# Side chain by side chain: a minibinder for an FCP1 homology domain

Target sequence: MSLKTKKRVNVNKILRVGFDLDGVLLYNPARIARPIIVFFKKKFLPKEEKKFHLPKNKLQKFIWWLLHKSSFKSAAGIQEIYRLVKENKIEAYIVSARYESLKKDFENWINKIEARKYFTGIYYNNNNEQPHLFKEQVIKKLNIDIFVEDNWDIVNHLSKNTKAKIYWIYNLLDRNIKFKNRFPNLVKAVKKLI

Starting binder: SSDDELEAELELLAIEITTRLEEIHMNADDEDDPEANAEIAKLLSILIKSIASFGAKRPPSIRSLYDRTVEKLEKLKAQFN

In silico complex, binder last:
């Protein structure tokens, strides 16, 4: 057995970890309400915003805003990511497939969580590509070892089409789906990295 | 109209309950926590009852959507017994 003779090959390998933004580093606590409400309504809320219809439309507009707001909060576990980066255990990347129309909000969050201080690279979907294809492309380009994602359809796609190990942050509604590296939250996913 | 107000009340209840469910889920140390499971099941029962009650008063053309939602939520609730 010659495992010891490989020490010089192993010494400088740093784990390259990619993170989605929405649902992983940031979250909306009401996120699982949307599919329940949309399902039994069978329709989208009104599209027009030209007029302010105070009594009847106020509540509907508030509910629409709440259901469609991408993220309210940074997730617990970000500080552990920062610790792992400072200890040289990982190189961390943000890969966000948000469409170009949300880029200003994205930049505000990047500043708020001080991501540029800790993340080696930050990638955004400037060309409005399909999210699963955009993420696949970035994972391959950067040779990402582990990618952390919350959307099951994207997890399923990336698992089949990349060499990266996919860490899935499941929610209450999809927790029945069997998957080897699944976690209820970012904290537990990050703990598995070490 | 009163139907619109009742629907909005159901939507707000769904938001409140699912927010509390998500909080319990995200903070669970162990998936086999009996107190957390009991609280999740209780919250789901409240939501199921409210959706079923509202759905029963809907026109037949859309009533099945509420019944299917209830069915999915009952399957979810069963995971916490």
């Amino acid at each position: 057995m010659s495992l010891k003779t490989k020490k010089r090959v192993n010494v400088n390998k740093i784990l390259r970890v990619g993170f989605d933004l929405d649902g992983v580093l940031l979250y909306n606590p009401a996120r699982i309400a949307r599919p329940i409400i949309v399902f039994f309504k069978k329709k989208f809320l009104p599209k027009e915003e030209k007029k302010f219809h105070l009594p009847k439309n106020k509540l509907q507009k508030f509910i629409w805003w709440l259901l469609h707001k991408s993220s309210f909060k940074s997730a617990a576990g970000i500080q552990e990511i920062y610790r792992l980066v400072k200890e040289n255990k990982i190189e961390a990347y943000i890969v966000s497939a948000r469409y170009e129309s949300l880029k200003k909000d994205f930049e505000n969050w990047i500043n708020k969580i001080e991501a540029r201080k800790y993340f080696t690279g930050i990638y955004y979907n400037n060309n409005n590509e399909q999210p699963h294809l955009f993420k696949e492309q970035v994972i391959k380009k950067l040779n990402i070892d582990i990618f952390v994602e919350d959307n099951w359809d994207i997890v399923n796609h990336l698992s089949k089409n990349t060499k990266a190990k996919i860490y899935w942050i499941y929610n209450l509604l999809d927790r029945n789906i069997k998957f080897k590296n699944r976690f209820p939250n970012l904290v537990k996913a990050v703990k598995k990295l070490i | 109209s009163s139907d619109d107000e009742l629907e909005a009340e159901l939507e707000l209840l769904a938001i409140e309950i699912t927010t509390r469910l998500e909080e319990i889920h995200m903070n669970a140390d162990d998936e086999d926590d009996p107190e957390a499971n009991a609280e999740i099941a209780k919250l789901l029962s409240i939501l199921i009852k409210s959706i079923a009650s509202f759905g029963a008063k809907r026109p037949p053309s859309i009533r099945s959507l509420y019944d299917r939602t209830v069915e999915k939520l009952e399957k979810l609730k069963a995971q916490f017994n």

The target was an FCP1 homology domain-containing protein from Candidatus Roizmanbacteria, and the binder was an 81-residue helical miniprotein. All structures and binding effects described here are computed predictions, not laboratory measurements.

The site had two parts. Target helices presented a largely hydrophobic surface, including I36, I37, F39, F40, L59 and I63, with the charged R31 and K41 alongside. Target loops added Y27, Y170, L172 and R175. The binder's first helix spanned both parts, while its third helix met the target's F39, F40, L172 and R175.

## 1. H25I

The first-helix mutation H25I lowered predicted affinity. Histidine had hydrogen-bonded to the backbone of target Y170 and nestled against N171, L172 and P184. Isoleucine's side chain cannot form that bond, a plausible cause, although this design could not be placed reliably on the target.

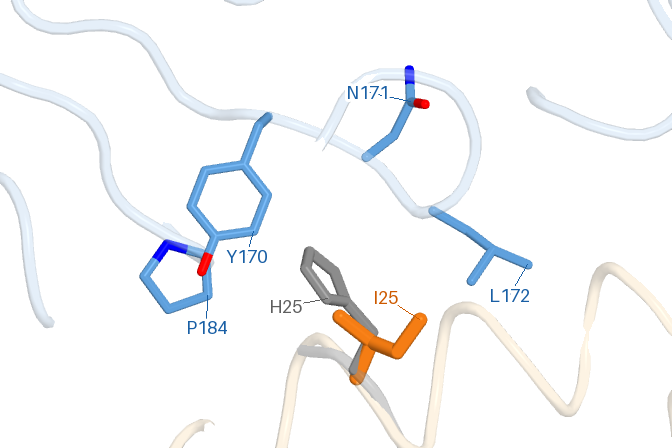
H25I, with the old side chain in gray, the new one in orange, and target Y170, N171, L172 and P184 in blue. Throughout, dashed lines are the polar contacts of just the one model drawn; the text counts only contacts that most of the models share.

## 2. E22R

With E22R, also in the first helix, the modelled interface deteriorated sharply. Glutamate had formed a salt bridge with target R31. Arginine would put two positive charges together, but the binding geometry was uncertain, so repulsion remains an inference.

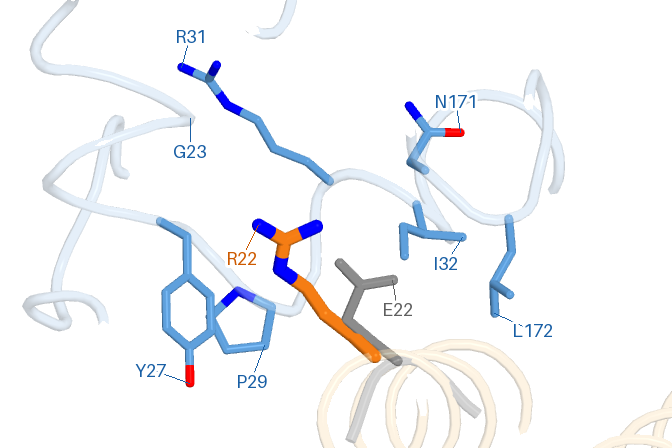
E22R beside target Y27, P29, R31 and L172.

## 3. T19S

T19S left predicted affinity about the same and was not kept. Like threonine, serine rested against target P29 from the first helix, and it added a hydrogen bond to the backbone of target A30. Elsewhere, binder R68 lost contact with target F39, perhaps offsetting the gain.

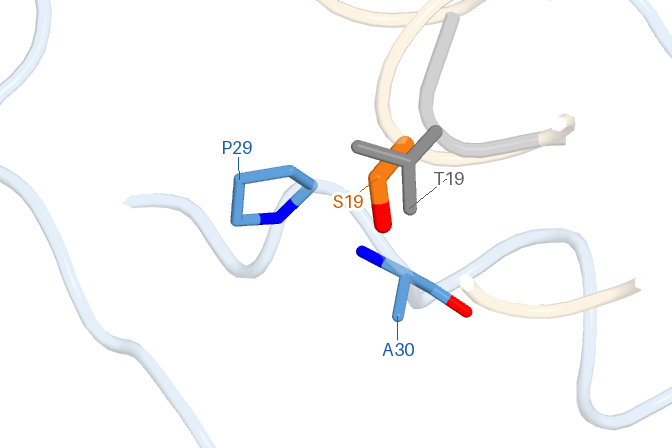
T19S with target P29 and A30.

## 4. L65N

The modelled interface improved with L65N in the third helix, making this the best design so far. Both leucine and asparagine lay against target F40, so the contacts do not explain the gain. A compact polar group may simply suit this spot.

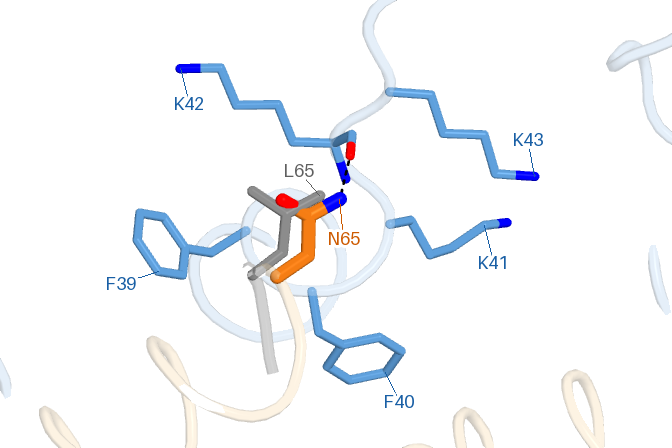
L65N alongside target residues F39 through K43.

## 5. L73R

Adding L73R to the L65N design made predicted affinity far lower. This third-helix leucine had only grazed target I36, and the mutant gave no dependable binding geometry. Leucine may support the binder's own core, where a charge would be hard to accommodate.

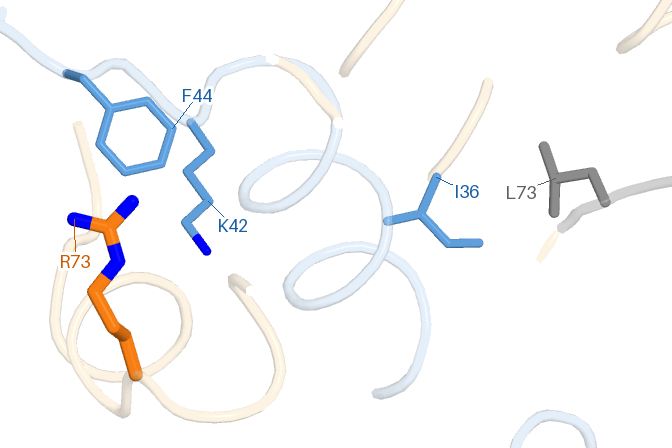
L73R laid onto the earlier design's pose, with target I36, K42 and F44.

## 6. A14R

The A14R design was expected to be a much weaker binder. In the first helix, alanine had sat against target I37, whereas arginine merely brushed V38. Despite some new contacts elsewhere, binder E22 lost its salt bridge to target R31, and binder L10 left target F40. The long, charged side chain probably did not fit and shifted the interface.

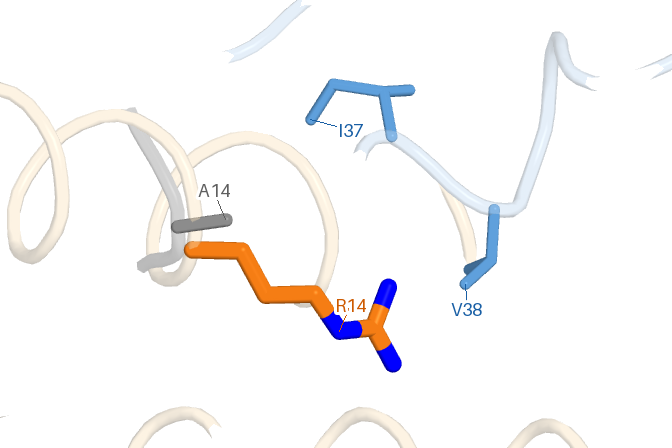
A14R near target I37 and V38.

## 7. H25M

Predicted affinity fell with H25M. In the best design so far, this histidine hydrogen-bonded to the backbones of target Y170 and P184 and also touched N171 and L172. Methionine retained only the L172 contact. As with isoleucine, hydrophobic bulk seemed a poor substitute for a polar ring.

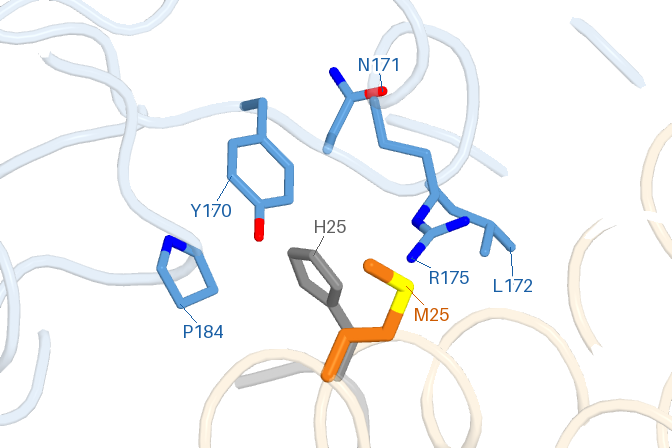
H25M among target Y170, N171, L172, R175 and P184.

## 8. A14F

A14F caused a large deterioration in the modelled interface. Phenylalanine reached target I36 and F40 as well as alanine's partner, I37, so extra contacts were no guarantee of a better fit. Together with arginine, it suggested too little room for a large side chain.

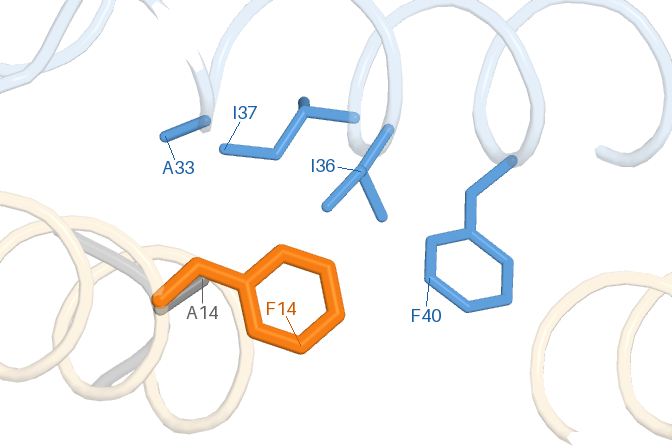
A14F facing target A33, I36, I37 and F40.

## 9. F80E

At the end of the third helix, F80E sent predicted affinity far lower. Phenylalanine had leaned on target L172 and R175. Glutamate formed a salt bridge with R175 but gave up L172, and binder Q79 lost its hydrogen bond to target R175. The charge pair apparently could not replace the ring's packing.

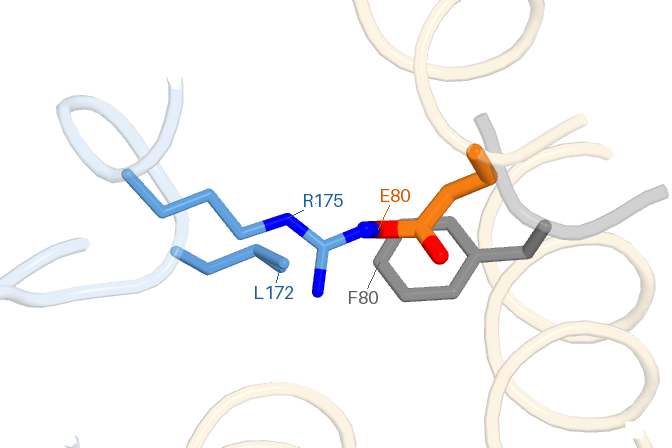
F80E next to target L172 and R175.

## 10. E11I

A weaker binder was expected from E11I in the first helix. Isoleucine preserved glutamate's contacts with target I37 and I63 but could not keep the salt bridge to K41, probably part of the cost. Binder I51 also came away from target F40.

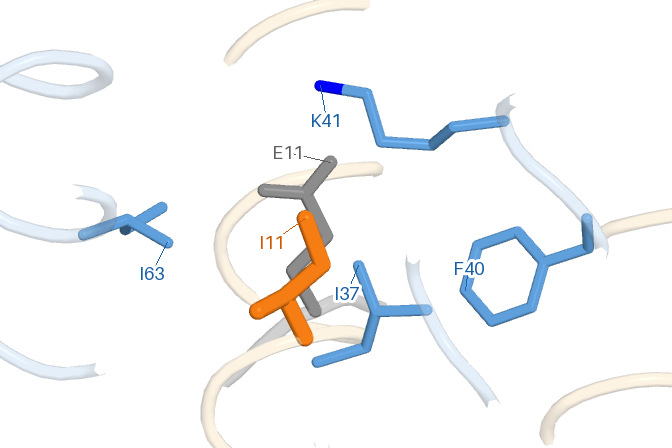
E11I with target I37, F40, K41 and I63.

## 11. T18G

The modelled interface held roughly steady with T18G, which was not carried forward. Threonine had rested on target I32 and A33, while glycine only skimmed P29 and I32. One turn along the first helix, binder L21 picked up target I32, possibly compensating.

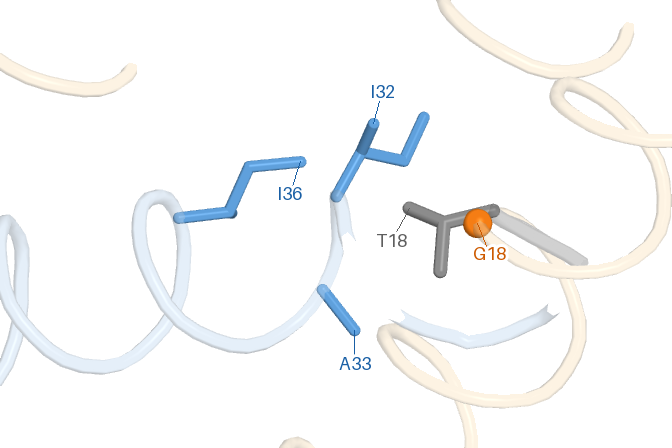
T18G opposite target I32, A33 and I36.

## 12. L10F

Predicted affinity was lower with L10F. The first-helix leucine had pressed against target F40. Two aromatic rings can stack, yet the new phenylalanine found no lasting contact with the target, suggesting that its flat ring fitted less well than leucine.

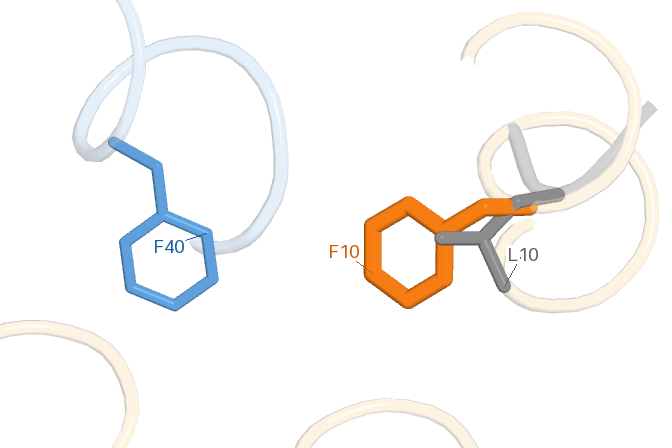
L10F and target F40.

## 13. A8I

A8I made no appreciable difference to predicted affinity, and alanine stayed. Near the start of the first helix, isoleucine extended the existing contact with target L59 to Q60 and I63. There seemed to be room for bulk here, but little reward for it.

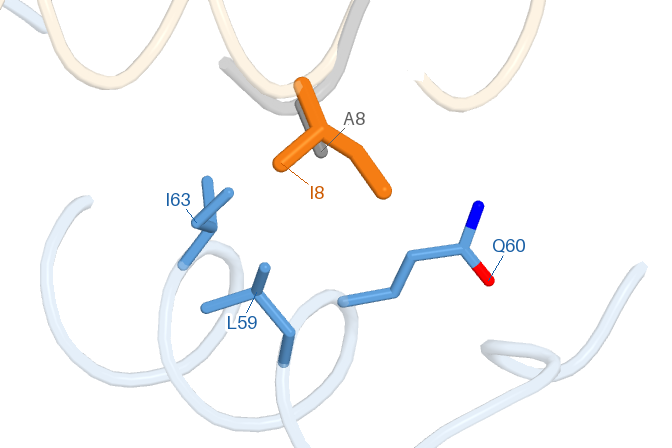
A8I beside target L59, Q60 and I63.

## 14. A14T

Predicted affinity rose with A14T, which joined L65N in the best design so far. Threonine kept alanine's contact with target I37 and added I36. Its small, branched side chain probably filled a space too tight for arginine or phenylalanine.

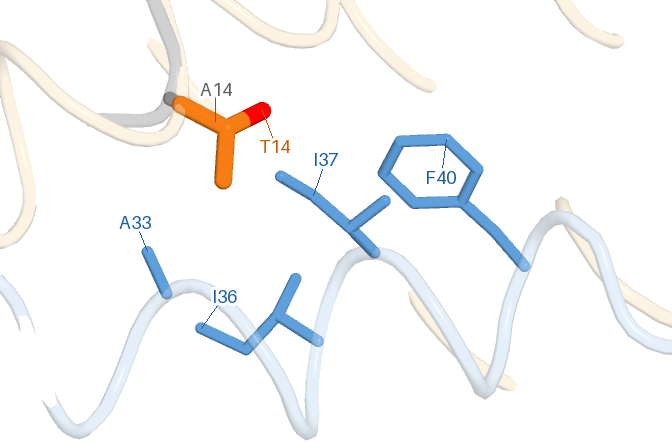
A14T facing target A33, I36, I37 and F40.

## 15. T69A

The modelled interface deteriorated when T69A was added to A14T/L65N. From the third helix, threonine had touched both F39 and F40 of the target. Alanine reached only F39, and was presumably too short to span both rings. Farther away, binder E31 lost its hydrogen bond to target Y170.

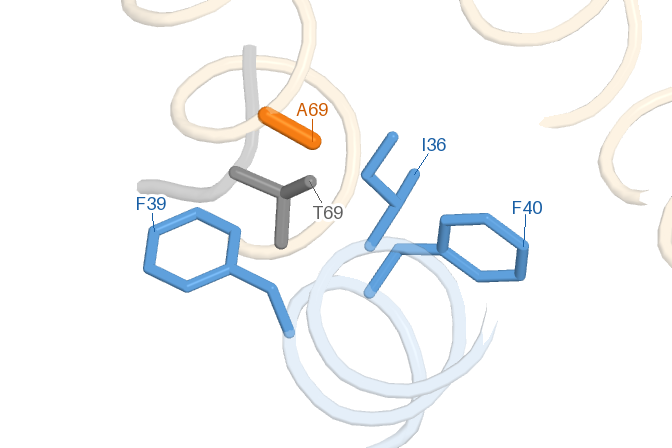
T69A near target I36, F39 and F40.

## 16. E11D

The E11D design was expected to bind more weakly. Aspartate kept the salt bridge to target K41 and the contacts with I37 and I63, but no longer packed against the lysine. Binder E7 gained its own bridge to that lysine. Read alongside E11I, this suggested that both glutamate's charge and its length mattered.

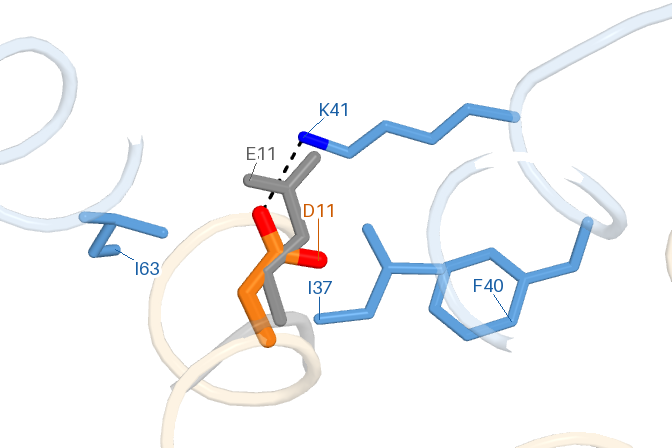
E11D with target I37, F40, K41 and I63.

## 17. E22D

E22D improved the modelled interface and was carried forward with A14T/L65N. Aspartate preserved the salt bridge to target R31, while also settling against target Y27 and hydrogen-bonding to it. The shorter acid seemed to hold its carboxylate where it could serve both partners.

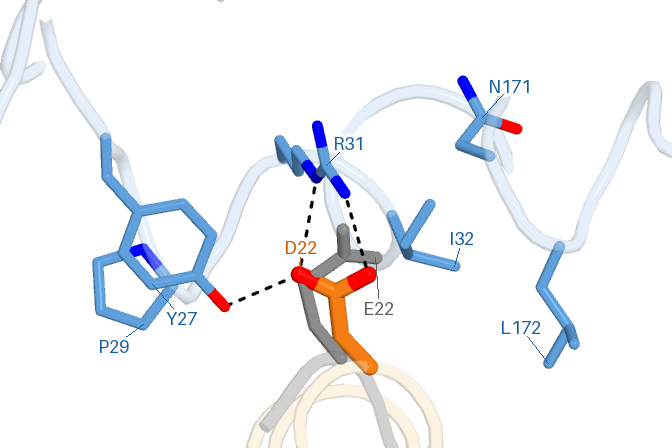
E22D beside target Y27, P29, R31 and L172.

## 18. N65Y

N65Y gave lower predicted affinity than the best design so far, so asparagine remained. Tyrosine lay against target K43 instead of F40. Its large ring may have been unable to occupy asparagine's place.

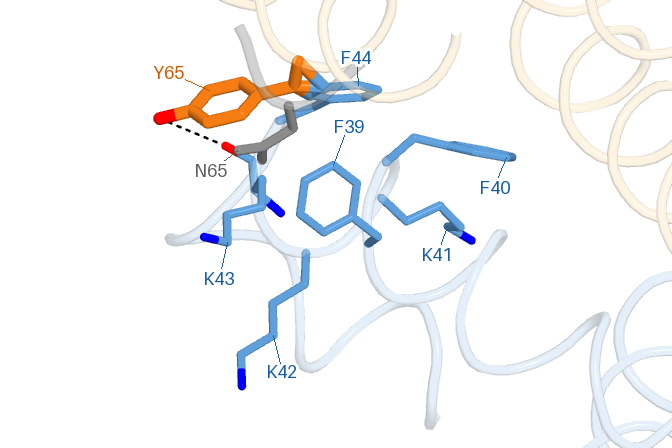
N65Y alongside target residues F39 through F44.

## What this target wants from a binder

The best design overall carried A14T/E22D/L65N. It had a confidently modelled interface and was expected to be a much stronger binder than the starting design.

Final sequence: SSDDELEAELELLTIEITTRLDEIHMNADDEDDPEANAEIAKLLSILIKSIASFGAKRPPSIRSNYDRTVEKLEKLKAQFN

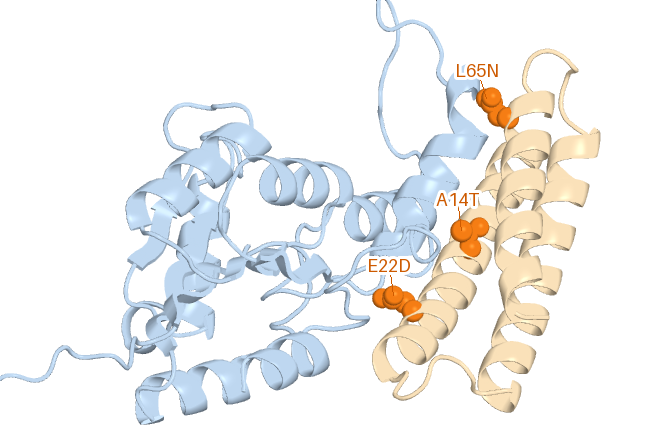
The final complex, with the target in pale blue, the binder in pale orange, and the side chains of A14T/E22D/L65N as orange spheres.

Along the binder's first helix, the predictions favor acids matched in length to their partners: glutamate at 11 for target K41, and aspartate at 22 for target R31 and Y27. They also favor histidine at 25 to hydrogen-bond with the target's loop backbone, leucine at 10 against target F40, and a small threonine at 14 against target I36 and I37. Binder positions 8, 18 and 19 each tolerated the one substitution tried.

On the third helix, the predictions favor a compact asparagine at 65 and threonine at 69 beside target F40, leucine at 73, and phenylalanine at 80 against target L172 and R175.

The changes to avoid most, judging by predicted affinity, are bulk at binder position 14, a positive charge at 22 or 73, and an acid in place of the ring at 80.